# An antibody Fv against an LpdD-like protein

Consider a lysine on one of our target's helices: a long, flexible hydrocarbon stem ending in a positive charge. In the starting design, an antibody meets it with both a carboxylate and a backbone hydrogen bond. The target is an LpdD-like chaperone-like domain-containing protein from Ligilactobacillus, possibly just one domain of it.

Here is the target sequence: MEQREFSVTLADYTITLTALQLGRDLFVSITGGDVPHIGTLTSYAKEGVLSLQQFPSHSGRVHKDNVLAERVLTTIKPYLQGNCVLTAGVHVDGITKEQIQASFTMVDQLAEKLAQWLKTEQIMTPLPQYKKS

And here is the starting Fv: VH: EVQLQESGPSLVKPSQTLSLTCSVTGDSVTGDFWSWIRKFPGNKLEYMGYIMLFGGTDYHPSLKSRISITRDTSKNQYYLQLNSVTTEDTATYYCARWYFDYWGQGTSVTVSS VL: DIVLTQSPATLSVTPGDSVSLSCRASQSIGEALHWYQQKSHESPRLLIKYASNLMSGIPSRFSGSGSGTDFTLSINSVETEDFGMYFCQQTFLLLPTFGGGTKLEIK

Predicted starting complex, target first:
């Protein structure tokens, strides 16, 4: 089970992306600011099926937590071998307009780092062989 | 391969609504961010807005009061509606995927009496 | 809004010349700058993403460099198929913006 963590700091706060490889599937956590949390859950299944859950404890509209996960997903999608689940929860007390804008820049940089890691893993990791049940 | 094709009228009268369709093949309109861009006479490109994976939209502030981007997932199409057009809206209109790696061929729209 | 200023507005060259096109941002945008080519009567084509990453299928005579506010697209030994418009674009903010373009034309 392989894991990677990437961080980017801009506009006086940090966003962290953690990725966990579960066989062919990928789990991604996007957190940042003063109180990391789960604001949204985005899922991508093989065959292109998508779902989104927004949790009431966090407003995604100003931070747009789902937009962060969606930007990461669109960047890494070509390199996914299976299902992908992304959580996003970024909270900065008294967040400024500059900090909201910086969140999109930071996650785009994190998404590129994740994409490069996934590209390397595709080269080094053979496809799983499933046993008959 | 991803392909995008714009369709709609080439001539629209001032004060009317411009409506354009982008037909997408090779990818899903729910699988990425999908945008509208226009090129004015004189080669100025203006980003108009996009629709996201779950139907959320964001628009250029100068257009926000009169623009709408929508989609129909069963037809794999997305749409531009621009209300109350003027001659300043005369442009070539493009649909494009996010990071603009795939563009339609463009459709020329003239706003004139 | 982030303003992108491209220079020169027009560049007249002979095939075989090497050229550089400039894009300057009104604020730092890191490497979130992309380059497009648009030939007459065609749609724009993405050449380079994130300042220096050449897209698949784009000839190696194209290269990009820069970060922060100053960016350059270089074409080593211009070919006749390279004439047309070149645009830079930023995606640093949620709302992308484009530069005014540089026209590359035959002398």
């Amino acid at each position: 089970m392989e894991q990677r963590e990437f961080s980017v700091t801009l506009a006086d706060y940090t966003i962290t992306l953690t990725a966990l490889q579960l066989g062919r599937d990928l789990f991604v956590s996007i957190t940042g600011g003063d109180v990391p949390h789960i604001g949204t859950l985005t899922s991508y299944a093989k065959e292109g099926v998508l779902s989104l859950q927004q949790f009431p404890s966090h407003s995604g509209r100003v931070h747009k937590d789902n937009v962060l996960a969606e930007r990461v997903l669109t960047t890494i999608k070509p390199y996914l071998q299976g299902n992908c689940v992304l959580t996003a929860g970024v909270h900065v007390d008294g967040i400024t307009k500059e900090q909201i804008q910086a969140s999109f820049t930071m996650v785009d940089q994190l998404a590129e780092k994740l994409a490069q890691w996934l590209k390397t893993e595709q080269i080094m990791t053979p496809l799983p062989q499933y046993k008959k049940s | 391969e991803v392909q995008l094709q714009e369709s709609g009228p080439s001539l629209v009268k001032p004060s009317q609504t411009l409506s354009l369709t982008c037909s997408v093949t090779g990818d899903s309109v729910t699988g990425d961010f999908w945008s509208w861009i226009r090129k004015f006479p004189g080669n100025k490109l203006e980003y108009m807005g996009y629709i996201m994976l779950f139907g959320g939209t964001d628009y250029h502030p100068s257009l926000k009061s009169r623009i709408s981007i929508t989609r129909d997932t069963s037809k794999n199409q997305y749409y531009l509606q621009l209300n109350s057009v003027t001659t300043e809206d005369t442009a070539t209109y493009y649909c494009a995927r996010w990071y603009f790696d795939y563009w339609g061929q463009g459709t020329s729209v003239t706003v004139s009496s | 809004d982030i303003v992108l200023t491209q220079s020169p507005a027009t560049l007249s060259v002979t095939p075989g010349d090497s050229v550089s096109l400039s894009c300057r941002a009104s604020q730092s945008i890191g490497e979130a700058l992309h380059w497009y080519q648009q030939k007459s009567h065609e749609s724009p084509r993405l050449l380079i993403k994130y300042a220096s990453n050449l897209m698949s299928g784009i000839p190696s005579r194209f290269s990009g460099s820069g970060s922060g506010t100053d960016f350059t697209l270089s074409i080593n030994s211009v070919e006749t198929e390279d004439f047309g418009m070149y645009f830079c674009q930023q995606t640093f903010l949620l709302l992308p913006t484009f530069g005014g373009g540089t026209k590359l034309e035959i002398k």

Every structure and binding outcome we discuss is a computational estimate, and none has been measured. Residues are numbered sequentially along each chain, without an antibody numbering scheme.

Our lysine is Lys77. The heavy chain covers it, the target's nearby Glu70, Arg71 and Thr74, and a strand surface around Leu50. The light chain meets the target's Leu10 and the helical stretch from Gln101 to Glu112. At each step, a script mutates the best design so far, which we call the reference.

## The light chain around target Leu10 and Thr105

We begin with light-chain F92L, and computed binding goes down. Phe92, in CDR-L3, rests against the target's Leu10 and Thr105. Leucine keeps the Thr105 contact, backbone hydrogen bond included, but loses Leu10, probably because it lacks the ring's reach. We keep the starting design.

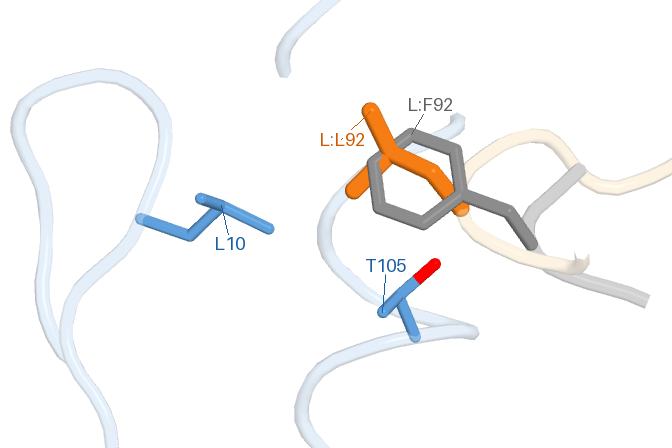
Light-chain F92L beside target Leu10 and Thr105, with the old side chain gray, the new one orange and target residues blue. In every panel, a dashed line is a polar contact in that particular model; the text follows the consensus of the predictions, so the two can differ.

Next is light-chain G30D, which leaves computed binding about level. Gly30, in CDR-L1, has no consistent target contact, and aspartate only brushes the target's Gln109. The new charge apparently finds little to do, and the reference stands.

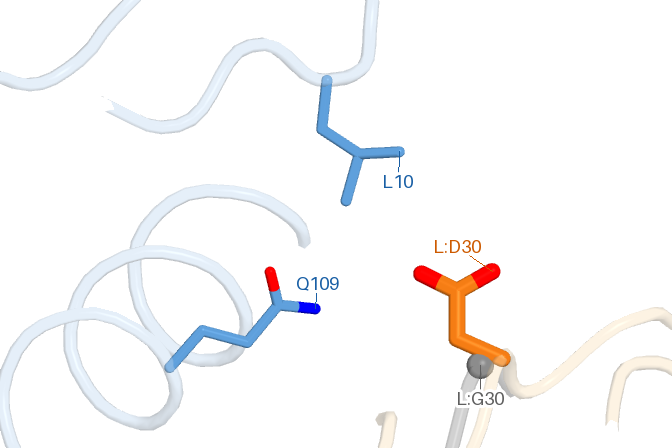
Light-chain G30D with target Leu10 and Gln109.

With light-chain F92Y/L93G, the modelled interface improves. Tyrosine preserves the ring's contacts with target Leu10 and Thr105. Position 93 gives up leucine's contact with target Gln101, and the backbone hydrogen bond to Thr105 shifts from residue 92 to Gly93. Glycine's flexibility may help the loop settle, though we cannot divide the credit. Both mutations enter the reference.

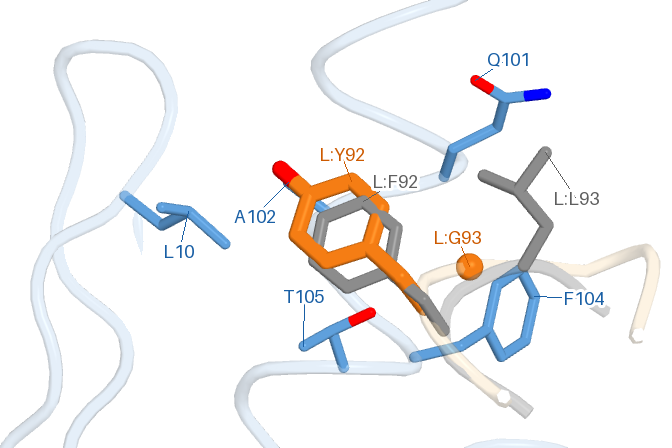
Light-chain F92Y/L93G with target Leu10, Gln101, Phe104 and Thr105.

Heavy-chain Y50E with light-chain Y92M is far less likely to bind, by the model. In the reference, heavy-chain Tyr50 of CDR-H2 grazes target Val67 and Arg71, while light-chain Tyr92 covers Leu10 and Thr105. The variant has no reliable predicted placement, so we have no new contacts to read. Losing either ring could be responsible, and we discard the pair.

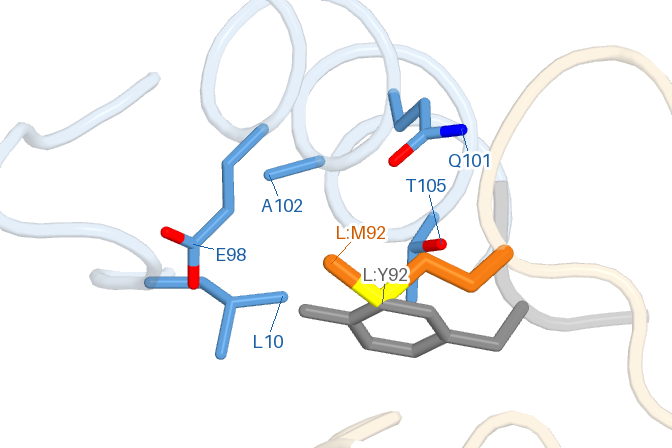
Light-chain Y92M with target Leu10, Gln101 and Thr105.

## Around the helix bearing target Glu70 and Lys77

Now we make heavy-chain G31T, and computed binding goes up. Gly31, in CDR-H1, offers only a backbone hydrogen bond to target Lys77. Threonine retains it, adds a second hydrogen bond, and nestles against the target's Tyr44, Gly48, Leu50 and Lys77. Its methyl and hydroxyl seem well matched to this partly nonpolar, partly polar spot. Heavy-chain Asp32 also gains a salt bridge to Lys77, and light-chain Tyr92 a backbone hydrogen bond to Gln101. We carry Thr31 forward.

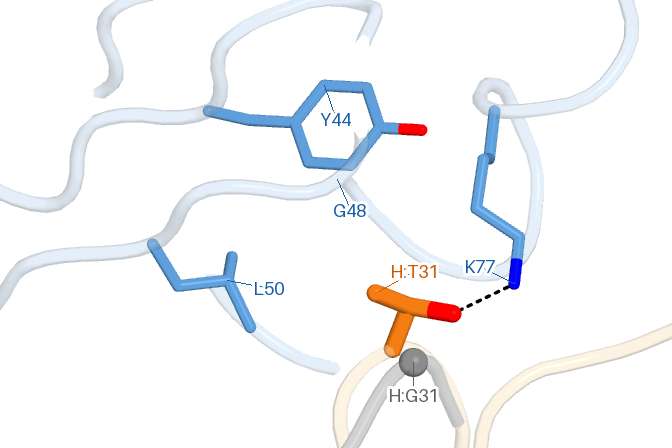
Heavy-chain G31T among target Tyr44, Gly48, Leu50 and Lys77.

Heavy-chain L53I with light-chain Y50E is inferior by the score. In CDR-H2, isoleucine keeps leucine's contacts with target Leu50 and Glu70 and adds Leu73. In CDR-L2, the tyrosine lying against target Glu112 becomes a glutamate close to target Asp108. Heavy-chain Thr31 also loses Gly48, and light-chain Tyr92 loses Leu10. Repulsion between the acids is a plausible cause, but neither mutation is tested alone, and neither stays.

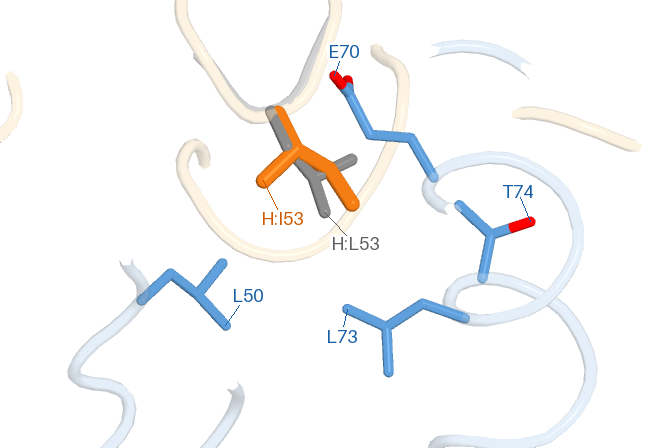
Heavy-chain L53I with target Leu50, Glu70, Leu73 and Thr74.

Heavy-chain W98Y makes little difference to the score. Both rings lie against target Arg71 from CDR-H3, so the smaller aromatic seems sufficient, although light-chain Tyr92 loses its bond to Gln101. The reference keeps tryptophan.

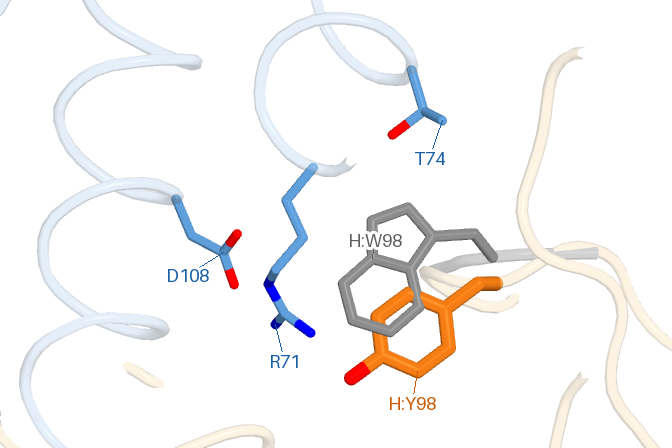
Heavy-chain W98Y with target Arg71, Thr74 and Asp108.

Next door, heavy-chain Y99R is more likely to bind, by the model. Tyr99, hydrogen-bonded to target Asp108 at the start, now only skims Asp108 and Thr75. Arginine forms hydrogen bonds with target Thr74, including to its backbone. Acidic residues are nearby, but no salt bridge from Arg99 appears, so the gain plausibly comes from its reach and hydrogen-bond donors. Arg99 joins the reference.

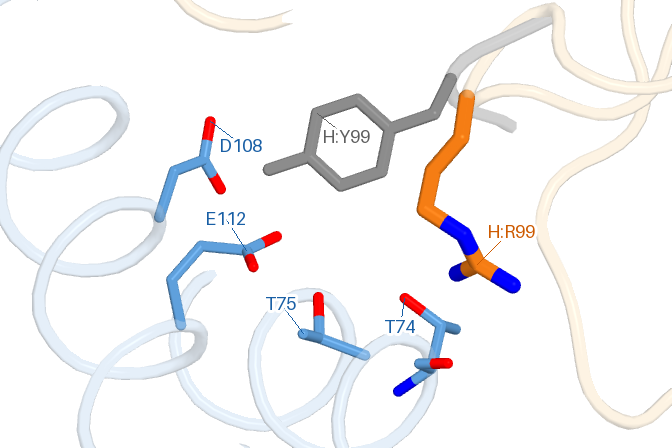
Heavy-chain Y99R with target Thr74, Thr75, Asp108 and Glu112.

## The strand surface and the neighboring helices

With heavy-chain F54Y/W98H, the modelled interface deteriorates sharply. Phe54, in CDR-H2, spans target Thr42, Leu50, Ser51, Leu52 and Glu70. Tyrosine gains a hydrogen bond to the Ser51 backbone but loses Leu50, while His98 scarcely reaches Arg71. Backbone hydrogen bonds from heavy-chain Leu53 to Glu70 and light-chain Gly93 to Thr105 also vanish. One new bond evidently cannot offset these losses, whichever mutation causes them. The reference holds.

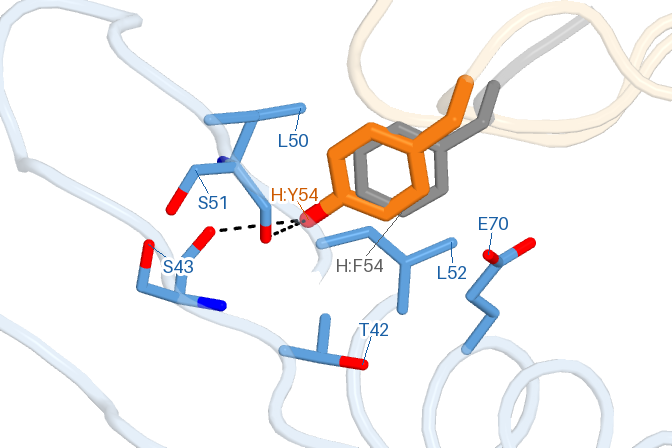
Heavy-chain F54Y with target Thr42, Leu50, Ser51, Leu52 and Glu70.

For light-chain L94T, computed binding hardly moves. Threonine retains this CDR-L3 position's contact with target Phe104 but loses the backbone hydrogen bond to Gln101, which therefore looks dispensable. Leucine stays.

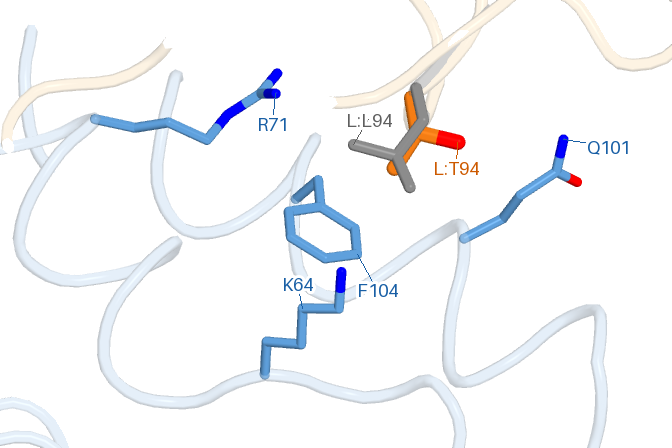
Light-chain L94T with target Gln101 and Phe104.

Heavy-chain F33I is about as likely to bind as the reference, by the model. Phe33, in CDR-H1, touches target Glu70, Arg71 and Thr74. Isoleucine keeps the latter two, and heavy-chain Met52 picks up Glu70. The backbone bond to Thr105 also moves from light-chain Gly93 to Tyr92. A branched hydrophobic side chain appears adequate, but we retain Phe33.

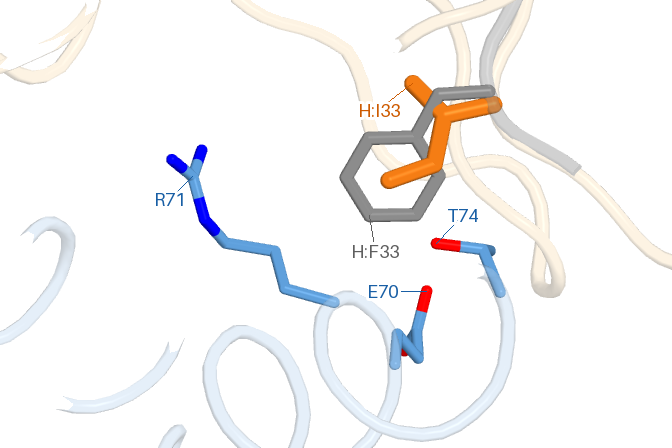
Heavy-chain F33I with target Glu70, Arg71 and Thr74.

After heavy-chain D27G, the score is essentially unchanged. Glycine gives up this CDR-H1 position's salt bridge to target Lys77, and nearby contacts with Tyr44 and Thr74 reshuffle. Perhaps the bridge adds little because heavy-chain Asp32 already pairs with the lysine. Asp27 remains in the reference.

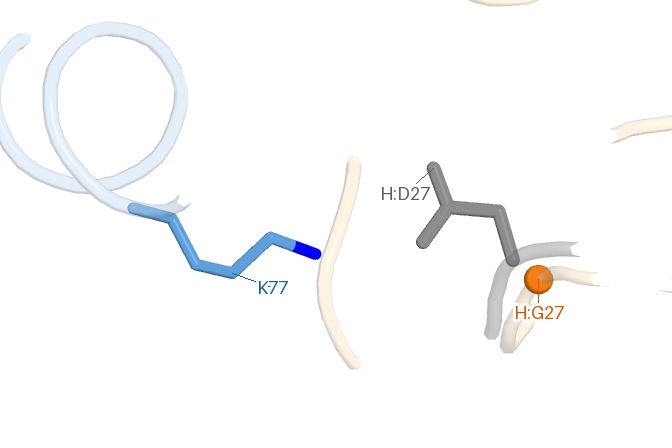
Heavy-chain D27G with target Lys77.

Combining heavy-chain W98Y with light-chain Y92F leaves the modelled interface about as good as before. Tyr98 keeps target Arg71 and adds a hydrogen bond to it. Phe92 covers Leu10 and Thr105 as tyrosine does, with a backbone bond to Thr105. This suggests that the ring at 92 matters more than its hydroxyl. We adopt neither mutation.

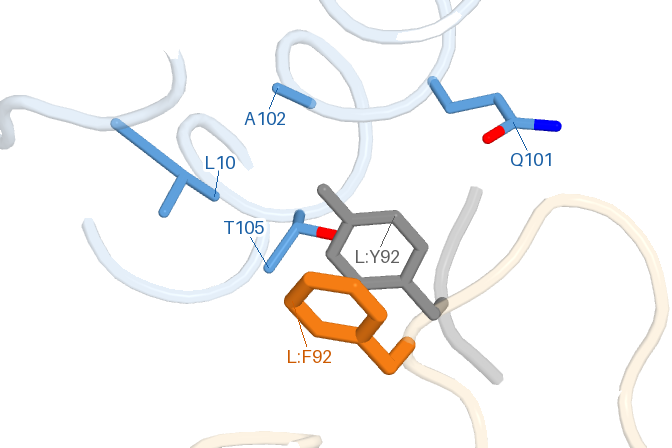
Light-chain Y92F with target Leu10, Gln101 and Thr105.

Heavy-chain F54R sends computed binding down. Of phenylalanine's partners on the target, arginine keeps only Leu52. Heavy-chain Leu53 again loses its backbone bond to Glu70, and contacts gained with Val67, Thr74 and Glu112 do not compensate. Even with Glu70 nearby, this surface seems to prefer a flat nonpolar ring to a flexible cation. Phe54 stays.

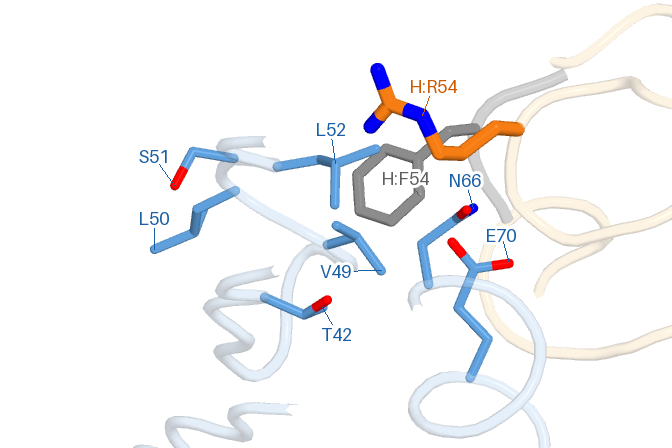
Heavy-chain F54R with target Thr42, Leu50, Leu52 and Glu70.

## Heavy-chain CDR-H1 and position 50

Heavy-chain T31E/F33K is far inferior by the score. In the reference, Thr31 fits among target Tyr44, Gly48 and Lys77, and Phe33 lies along Glu70, Arg71 and Thr74. The model cannot place the variant with confidence. Glutamate may be too large for threonine's niche, or lysine may be repelled by Arg71, but these are guesses. We drop both.

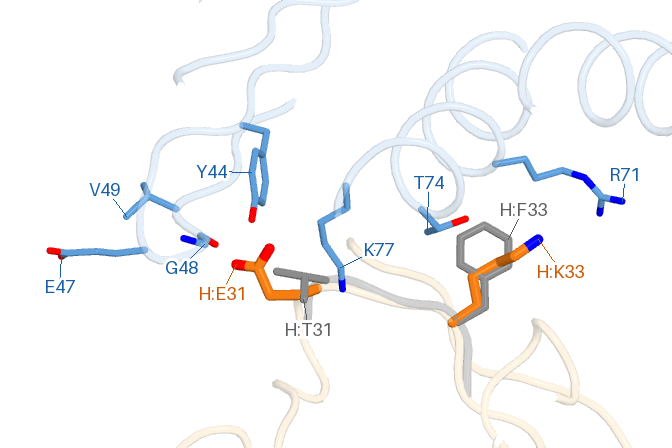
Heavy-chain T31E/F33K laid onto the earlier design's pose, with target Tyr44, Gly48, Arg71, Thr74 and Lys77.

With heavy-chain Y50F, computed binding holds steady. Tyrosine's glancing contact with target Arg71 disappears, so the hydroxyl seems to contribute little. The reference is unchanged.

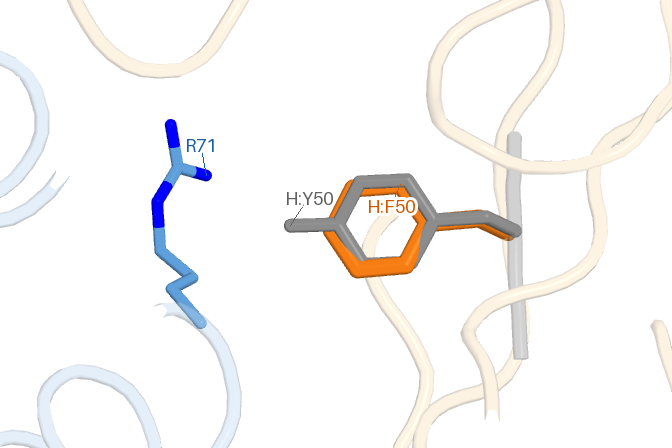
Heavy-chain Y50F with target Arg71.

Heavy-chain D27Q/Y50A is less likely to bind, by the model. Glutamine trades the salt bridge for a faint contact with target Lys77, and Ala50 makes no lasting target contact. Heavy-chain Thr31 loses Tyr44, along with its packing and extra hydrogen bond at Lys77. Since D27G is tolerated, the missing bridge is an unlikely sole cause. The ring at 50 may support neighboring loops, though this pair cannot establish that. We keep the reference.

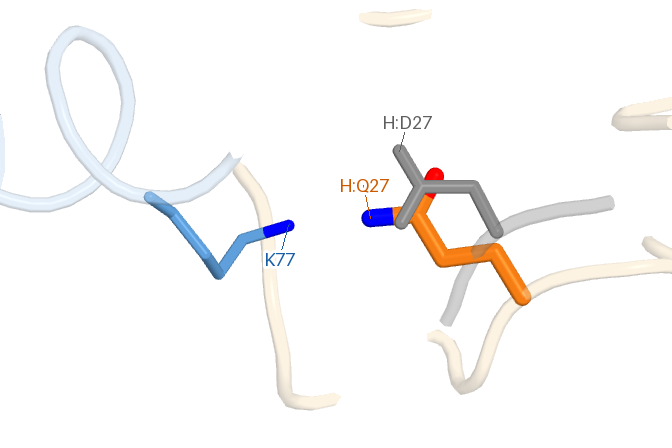
Heavy-chain D27Q with target Lys77.

## What this target wants

The best design carries heavy-chain G31T/Y99R and light-chain F92Y/L93G. By the model, it is far more likely to bind than the starting Fv, and its interface is predicted with confidence.

Here is its sequence: VH: EVQLQESGPSLVKPSQTLSLTCSVTGDSVTTDFWSWIRKFPGNKLEYMGYIMLFGGTDYHPSLKSRISITRDTSKNQYYLQLNSVTTEDTATYYCARWRFDYWGQGTSVTVSS VL: DIVLTQSPATLSVTPGDSVSLSCRASQSIGEALHWYQQKSHESPRLLIKYASNLMSGIPSRFSGSGSGTDFTLSINSVETEDFGMYFCQQTYGLLPTFGGGTKLEIK

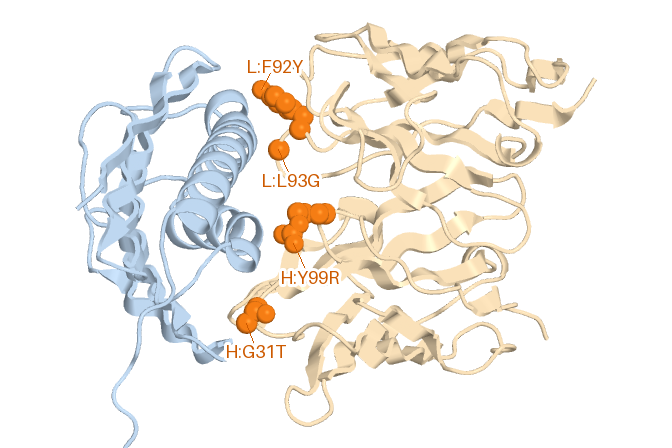
The whole final complex, with the target pale blue, the binder pale orange and side chains that differ from the start as orange spheres.

On the heavy chain, the predictions favor a small, polar threonine at 31 between target Tyr44 and Lys77, with Asp32 supplying a countercharge. They favor arginine at 99 for hydrogen bonds to Thr74, and phenylalanine at 54 across the strand surface. Against Arg71, tryptophan or tyrosine serves at 98, and phenylalanine or isoleucine at 33.

On the light chain, they favor an aromatic ring at 92 spanning target Leu10 and Thr105, with Gly93 beside it, although that glycine is never introduced alone. Heavy-chain 27 and light-chain 30 and 94 tolerate the single mutations tried.

The predictions most clearly disfavor leucine at light-chain 92 and arginine at heavy-chain 54. From paired mutations, and so more tentatively, they also argue against an acid near target Asp108, charges at heavy-chain 31 and 33, the F54Y/W98H combination, and removing the ring at heavy-chain 50.